Biochemist: What is the target, and where does the antibody sit on it?

Structural biologist: It is a DUF952 domain-containing protein from Lysobacter. The site combines a strand bearing charged side chains, neighbouring loops and helices, and the N-terminal region.

Biochemist: The target sequence is: MSSIDRDAAPEHGAATVSGADERKPAARAEFAGTHPRPDTIFHFATPADWQRAQASGAYAPDGWTREGFVHCATLAQLDGVIERHQRGRGALLRLSIDAAALGAALRYDWSERSGDYFPHVYAPIPLDAVRAVEPFAAPP

The starting antibody Fv is: VH: QVQLVQSGAEVKKPGASVKVSCKASGYTFTDYFMHWVRQAPGQGLEWMGYIIANLSFVKYNEKFRGKATMTSDTSASTAYMELSSLRSDDTAVYYCARENYTSMAFDYWGQGTTVTVSS VL: DIVMTQSPSTLSASVGDRVTITCKASQDVEYRVAWYQQKPGKAPKLLISDATNLESGVPSRFSGSGSGTEFTLTISSLQPDDFATYFCQQDHSFPWTFGQGTKLEIK

Computed backbone of the complex, before any changes:
């Protein structure tokens, strides 16, 4: 059974079982002590999901409740996220999100596939936390 | 010195409601998720859901949606769980538990509140 | 829902024994397992997080291992204080679920 990919987007058909390289830190506190949390995190939204958020007052992608969190990425992680998860998605919106506004809902979770901690938001993201919305054309 | 103190035991008749409180001290209440977990007599533990107080957001285990209503009062550092339309199979000990910010494990638990539903 | 199945259900042992309790997940949960100890009339107490991370203040005779679908809690030399019920719990996929428990009794 494939594990749930905890990096910036859901993944289909992943066959690789993590654990062959046990680079995971012993605890999340150890990660936090060696990796400053940035003020801004990012998410690539479809226009339809963003439009729905305007009506409801908070953003979450369609189907997010299956995992229970919204996948995000730091600035340093964006190139990898685009390469792994955004190709072929067409016209998107890049959301810039104020990390401080999310409080306890923002967690950094280990992704075995990516070998890094990724920001996950365990609630819909209030529109007041979204600082910028920029068009983004996903590469083919 | 983290402490979670729950309200006392309750005896209720079927159809009634009960509201259990969980007062937190020794940490910043809004920085942590608060979870609710139940344990029926002689049984294991069941996760019921969590509240994120600073966003007023609740994630329910769908089994308990409609049965449980989770709220909080941030000025009192207190979480609440209300159980409605009580039935005999709602008889259990109900725990609040704080999620550790460095893992998702429950590092501090309330002492438990026994709710007994009998006719 | 992910089912967490513990074995054995009851285990009798003596002070000084090495004890192993197993927890099997119905689906791959990676490393996302915690272990709790519960004594009668008391709330559960966290022992281990993320399968292997010993919580502060927990005696070093407790250890956890495993990944994927099979996890083990080991007590290397049983002490009188260790007679209790033990639960595993996954926090990989909602709803979060606990094992049914293993009661560790004095022989």
């Amino acid at each position: 059974m494939s594990s749930i990919d905890r990096d910036a987007a859901p993944e289909h058909g992943a066959a690789t079982v993590s654990g062959a390289d046990e680079r995971k830190p012993a605890a999340r506190a150890e990660f936090a002590g060696t990796h400053p949390r940035p003020d801004t995190i990012f998410h690539f939204a479809t226009p339809a999901d963003w439009q729905r958020a305007q009506a409801s007052g908070a953003y979450a992608p369609d189907g997010w409740t299956r995992e229970g969190f919204v996948h995000c990425a730091t600035l340093a992680q964006l190139d990898g996220v685009i390469e792994r998860h955004q190709r072929g998605r067409g016209a998107l919106l890049r959301l810039s999100i104020d990390a401080a506004a999310l409080g306890a809902a923002l967690r950094y979770d280990w992704s075995e596939r990516s070998g890094d901690y990724f920001p996950h938001v365990y609630a819909p993201i209030p529109l007041d936390a979204v600082r910028a919305v920029e068009p983004f054309a996903a590469p083919p | 010195q983290v402490q979670l103190v729950q309200s006392g035991a309750e005896v209720k008749k079927p159809g009634a409601s009960v509201k259990v409180s969980c007062k937190a001290s020794g940490y910043t209440f809004t920085d942590y998720f608060m979870h609710w977990v139940r344990q029926a007599p002689g049984q294991g533990l069941e996760w019921m859901g969590y509240i994120i107080a600073n966003l007023s957001f609740v994630k329910y285990n769908e089994k308990f949606r409609g049965k449980a209503t989770m709220t909080s009062d941030t000025s009192a550092s207190t979480a609440y769980m209300e159980l409605s339309s009580l039935r005999s199979d709602d008889t259990a000990v109900y725990y609040c538990a704080r999620e550790n910010y460095t893992s998702m494990a429950f590092d501090y638990w309330g002492q438990g509140t026994t709710v007994t539903v009998s006719s | 829902d992910i089912v967490m199945t513990q074995s054995p259900s009851t285990l009798s042992a003596s002070v000084g024994d090495r004890v192993t309790i197993t927890c099997k997940a119905s689906q791959d949960v990676e490393y996302r397992v915690a272990w709790y100890q519960q004594k009668p009339g008391k709330a559960p107490k966290l022992l281990i997080s993320d399968a292997t991370n010993l919580e502060s203040g927990v005696p070093s005779r407790f250890s956890g291992s495993g990944s994927g679908t099979e996890f083990t809690l080991t007590i290397s030399s049983l002490q009188p204080d260790d007679f209790a019920t033990y639960f595993c719990q996954q926090d990989h996929s909602f709803p979060w679920t606990f094992g049914q428990g293993t009661k560790l009794e004095i022989k």

How should I read the comparisons?

Structural biologist: All structures and binding outcomes here are computed predictions, with no laboratory measurement behind them. HC and LC mark the antibody's heavy and light chains, each numbered sequentially. Every variant is compared with the current lead, initially the starting design.

Biochemist: What does HC M104H do?

Structural biologist: Predicted binding is much stronger, and this becomes the current lead. In CDR-H3, methionine rests against target Tyr122. Histidine keeps that contact, meets target Arg107 and hydrogen-bonds to target Asp109. Nearby, the HC Ser103 backbone gains a hydrogen bond to Arg107, while target Arg28 trades HC Thr102 for LC Tyr31. A ring that can both pack and hydrogen-bond probably suits this partly charged patch.

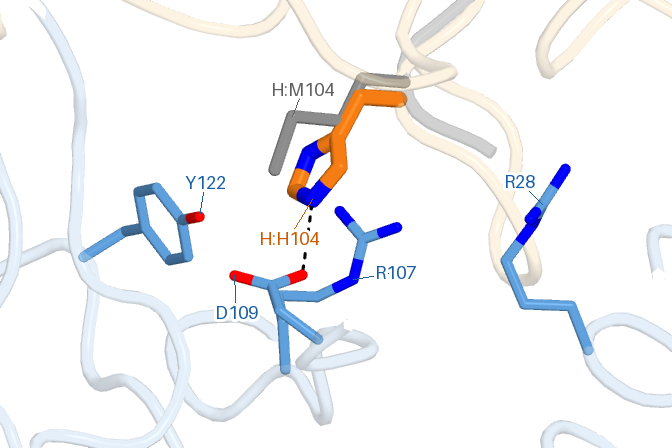
HC M104H is shown with the old side chain gray, the new one orange, and target Arg28, Arg107, Asp109 and Tyr122 blue. Here and below, any dashes link polar atoms that lie close in one sampled model; the text goes by what most predictions agree on, which may be fewer bonds.

Biochemist: And HC F57Y, in CDR-H2?

Structural biologist: Predicted binding is essentially unchanged, so phenylalanine stays. It lies against target Trp64, Ala123 and Pro124. Tyrosine loses Trp64 but retains the others, while HC Ile52 reaches target Ala104 and HC Tyr101 hydrogen-bonds to target Arg37. These changes may offset one another.

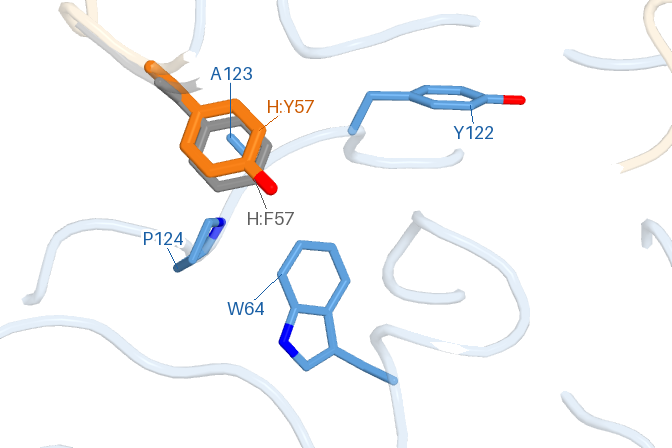
HC F57Y is shown with target Trp64, Tyr122, Ala123 and Pro124.

Biochemist: What about HC F57L?

Structural biologist: Predicted binding is far weaker. The complex cannot be modelled reliably, so leucine's contacts are unknown. My inference is that the target's tryptophan and proline favor a broad aromatic face, which leucine lacks.

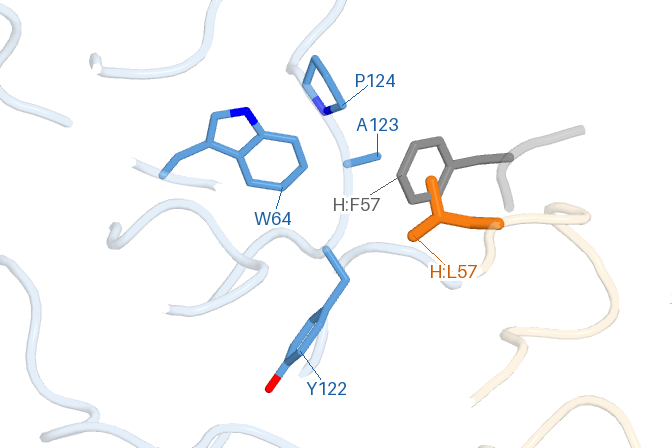
HC F57L appears beside target Trp64, Tyr122, Ala123 and Pro124.

Biochemist: How does LC F94M fare?

Structural biologist: It sharply reduces predicted binding. This CDR-L3 phenylalanine covers target Gly68 and Tyr122. Methionine keeps Gly68 and adds a hydrogen bond between its backbone and that of target Arg66, but loses Tyr122. HC Ile52 also loses Tyr122, although HC His104 gains a hydrogen bond to it. A flexible chain may fit this surface less well than a rigid ring.

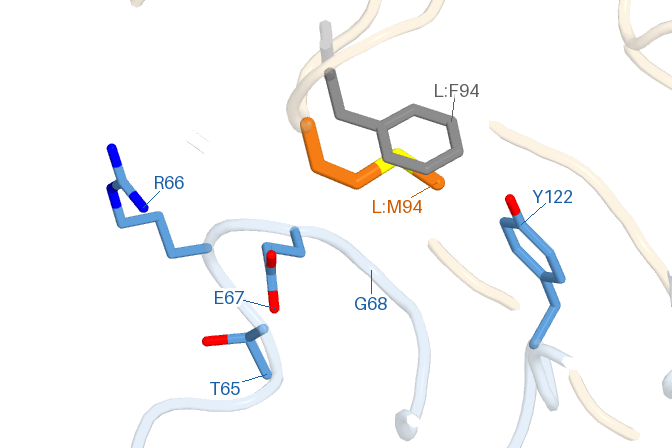
LC F94M is shown with target Arg66, Glu67, Gly68 and Tyr122.

Biochemist: And LC F94H?

Structural biologist: Again, predicted binding is much weaker. Histidine likewise keeps target Gly68, bonds backbone to backbone with target Arg66 and gives up target Tyr122. Being a ring seems insufficient, and phenylalanine's size and nonpolar character probably matter too.

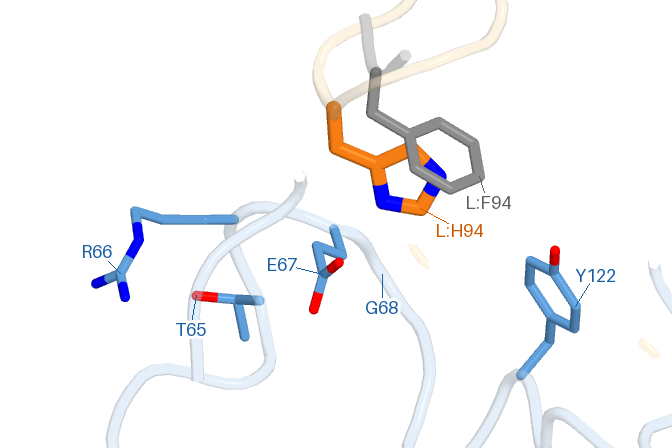
LC F94H appears with target Arg66, Glu67, Gly68 and Tyr122.

Biochemist: What happens with LC T52W?

Structural biologist: Predicted binding is reduced. The CDR-L2 threonine has no consistent contact with the target, whereas tryptophan leans on target Lys24. That added contact does not explain the decline.

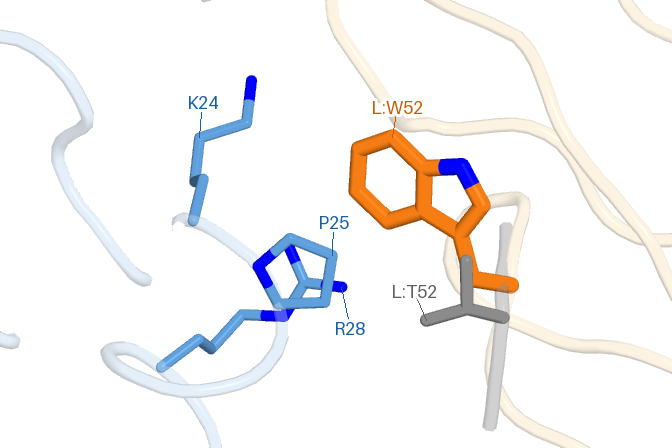
LC T52W is shown near target Lys24, Pro25 and Arg28.

Biochemist: What about LC Y31Q, in CDR-L1?

Structural biologist: That makes predicted binding far weaker. Tyrosine lies against target Arg28, Trp110 and Glu112, while glutamine finds no lasting partner. The HC Ser103 backbone also loses its hydrogen bond to target Arg107, though HC Tyr101 now packs against that arginine. Glutamine is polar but probably lacks the flat surface this patch favors.

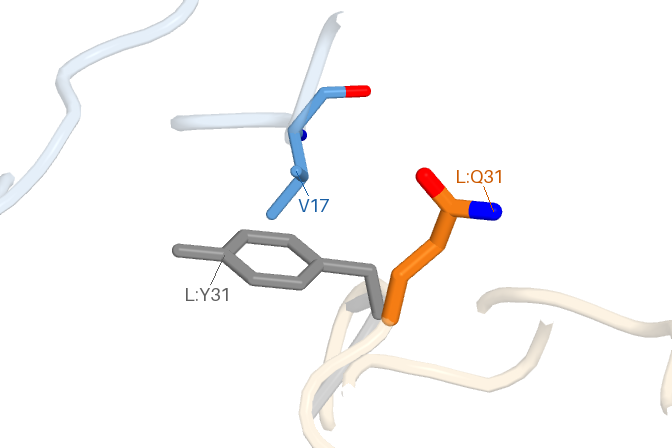
LC Y31Q is shown with target Val17, with the old binder superimposed on the new pose.

Biochemist: How does HC Y101K compare?

Structural biologist: Predicted binding is improved, and the current lead becomes HC Y101K+M104H. Both tyrosine and lysine at this CDR-H3 position hydrogen-bond to target Arg107 through the backbone, an interaction that needs no particular side chain. The contacts leave the gain unexplained.

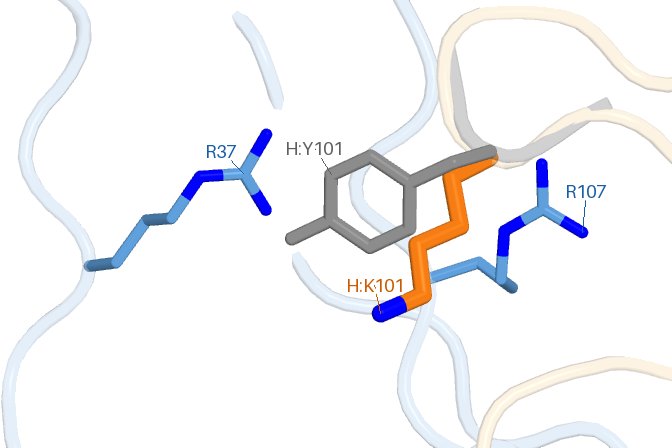
HC Y101K appears with target Arg37 and Arg107.

Biochemist: And LC Y31K?

Structural biologist: Here predicted binding is weaker. Lysine only grazes target Glu112, giving up tyrosine's packing against target Arg28 and Trp110. Its charge could complement the glutamate, but no salt bridge appears, and losing the ring is the likely cost.

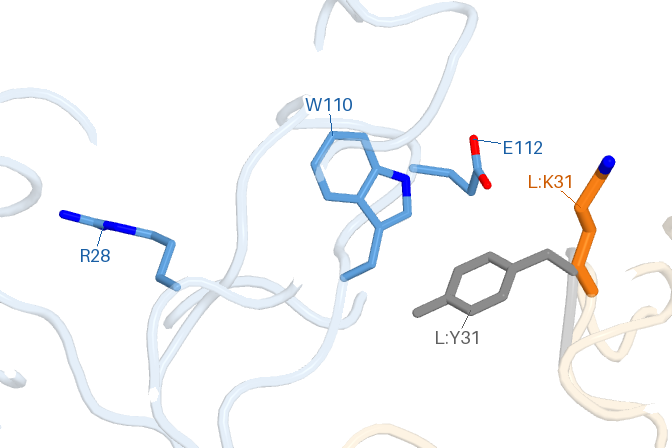
LC Y31K is shown with target Arg28, Trp110 and Glu112.

Biochemist: What does LC F94M do in the current lead?

Structural biologist: Predicted binding is greatly reduced in this background too. This time methionine retains both target Gly68 and Tyr122, so losing Tyr122 cannot be the whole explanation. Nearby, LC His92 loses its contact with target Ile4 and its backbone hydrogen bond to target Arg6, and new hydrogen bonds elsewhere do not compensate. Phenylalanine may help position the surrounding loop.

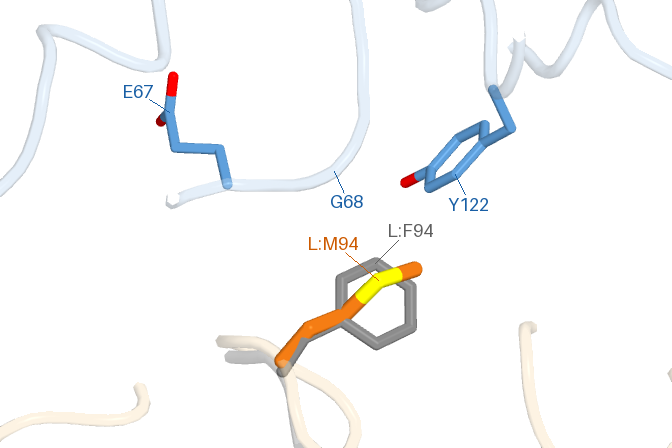
LC F94M appears beside target Glu67, Gly68 and Tyr122.

Biochemist: What about HC H104N?

Structural biologist: The result is far weaker predicted binding. Asparagine merely brushes target Arg107, losing histidine's packing against target Tyr122 and its hydrogen bond to target Asp109. Taken with methionine, this suggests that the position needs reach and polarity together.

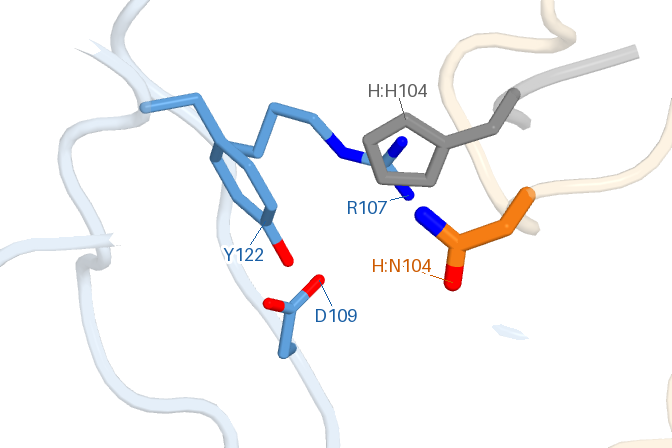
HC H104N is shown with target Arg107, Asp109 and Tyr122.

Biochemist: How does LC Y31V fare?

Structural biologist: It weakens predicted binding. Where tyrosine spans target Arg28, Trp110 and Glu112, valine makes only marginal contact with Arg28. A small hydrophobic group apparently cannot replace the ring either.

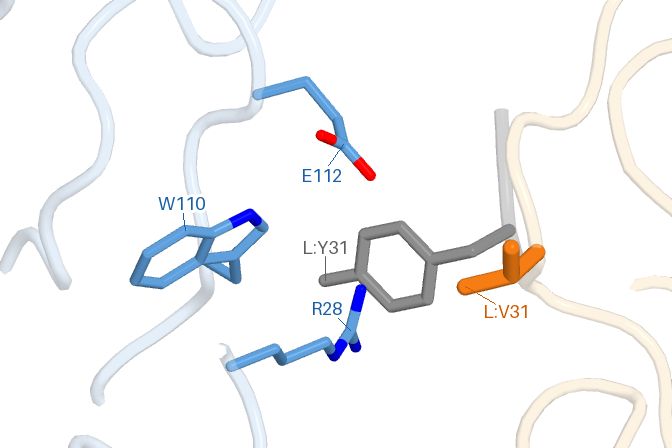
LC Y31V appears with target Arg28, Trp110 and Glu112.

Biochemist: And HC N54S?

Structural biologist: Predicted binding stays about the same, and the current lead keeps asparagine. That CDR-H2 residue skims target Leu102, Gly103 and Ala104, and serine skims just Ala104. With such light contact, there is probably little to lose.

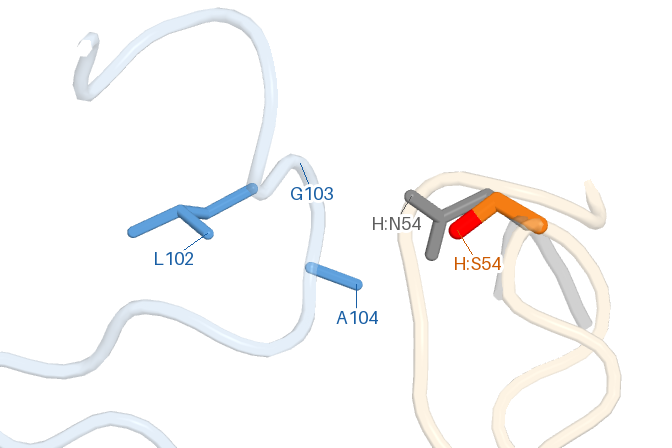
HC N54S is shown beside target Leu102, Gly103 and Ala104.

Biochemist: What happens with HC I52M, in the same loop?

Structural biologist: Predicted binding is much reduced. Isoleucine sits against target Ala105 and Tyr122, while methionine shifts to target Ala104 and Ala105. HC Phe33 also loses target Arg107, though HC Lys59 gains a hydrogen bond to the backbone of target Thr65. The compact, branched shape may fit better beside Tyr122.

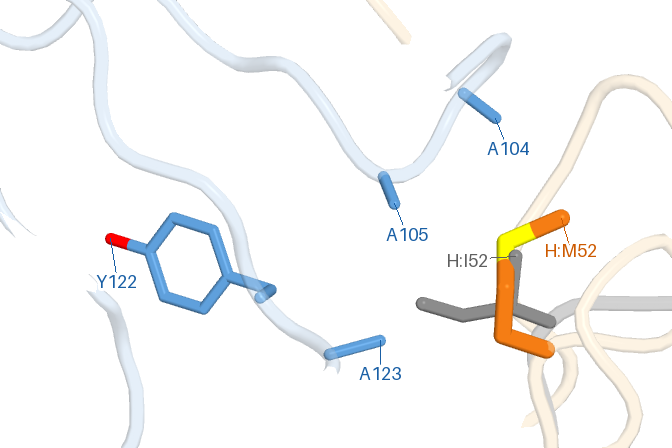
HC I52M appears with target Ala104, Ala105, Tyr122 and Ala123.

Biochemist: What about HC F33I, in CDR-H1?

Structural biologist: Predicted binding is stronger, and the substitution joins the current lead. Phenylalanine contacts target Ala104, Ala105, Arg107 and Tyr122. Isoleucine keeps only Ala104, but HC His104 gains a hydrogen bond to Arg107. Elsewhere, LC Tyr31 loses target Glu112. The smaller side chain may let the arginine settle against CDR-H3, outweighing the lost packing.

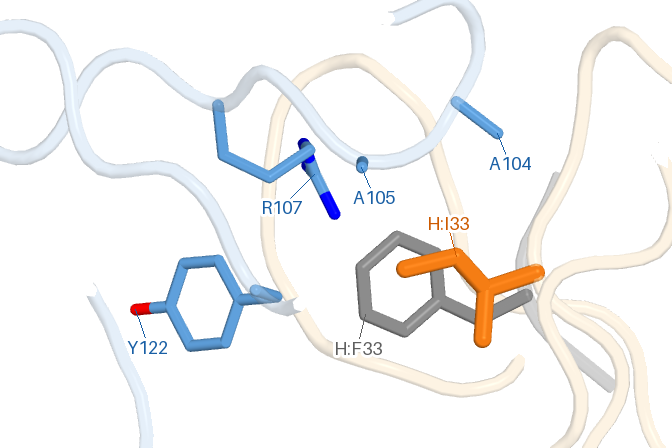
HC F33I is shown with target Ala104, Ala105, Arg107 and Tyr122.

Biochemist: And HC F57R?

Structural biologist: Predicted binding is far weaker. As with leucine, no trustworthy arrangement of the complex emerges. A charged, flexible side chain is plausibly a poor match for target Trp64, Ala123 and Pro124, the nonpolar patch that phenylalanine covers.

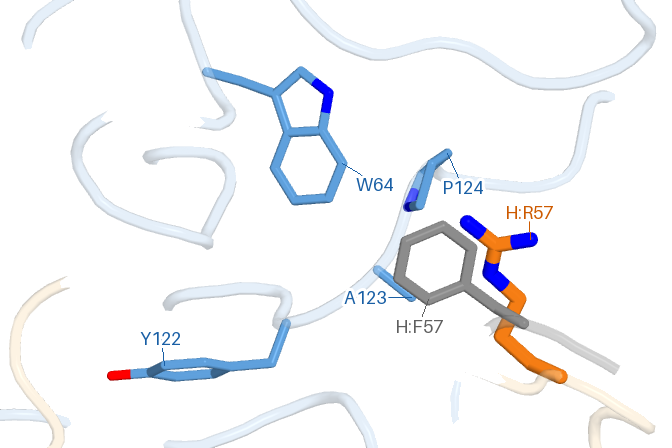
HC F57R appears beside target Trp64, Tyr122, Ala123 and Pro124.

Biochemist: Which design comes out best overall?

Structural biologist: HC F33I+Y101K+M104H, with the light chain unchanged. Its predicted binding is much stronger than the starting design's, and its interface is modelled with confidence.

Its sequence is: VH: QVQLVQSGAEVKKPGASVKVSCKASGYTFTDYIMHWVRQAPGQGLEWMGYIIANLSFVKYNEKFRGKATMTSDTSASTAYMELSSLRSDDTAVYYCARENKTSHAFDYWGQGTTVTVSS VL: DIVMTQSPSTLSASVGDRVTITCKASQDVEYRVAWYQQKPGKAPKLLISDATNLESGVPSRFSGSGSGTEFTLTISSLQPDDFATYFCQQDHSFPWTFGQGTKLEIK

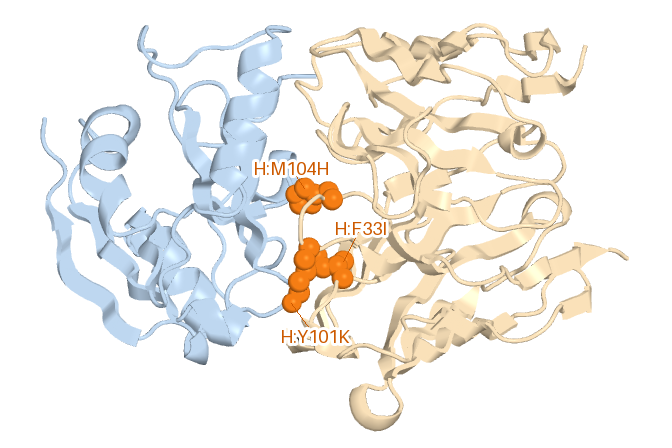
The whole final complex is shown with the target pale blue, the binder pale orange and the side chains of HC F33I+Y101K+M104H as orange spheres.

Biochemist: So what does this target want from a binder?

Structural biologist: The predictions favor a polar network around target Arg107 and Asp109. HC His104 hydrogen-bonds to both, while Arg107 also forms a salt bridge with HC Glu99 and hydrogen bonds with the CDR-H3 backbone. Nearby, they prefer isoleucine to phenylalanine at HC 33, and lysine to tyrosine at HC 101.

Around that network, they favor well-fitted packing: branched HC Ile52 and aromatic LC Phe94 against target Tyr122, phenylalanine or tyrosine at HC 57 over target Ala123 and Pro124, and LC Tyr31 against target Arg28 and Trp110. HC 54 tolerates either asparagine or serine.

They disfavor replacing those aromatic residues with aliphatic, charged or smaller polar ones, as well as methionine at HC 52, asparagine at HC 104 and bulky tryptophan at LC 52.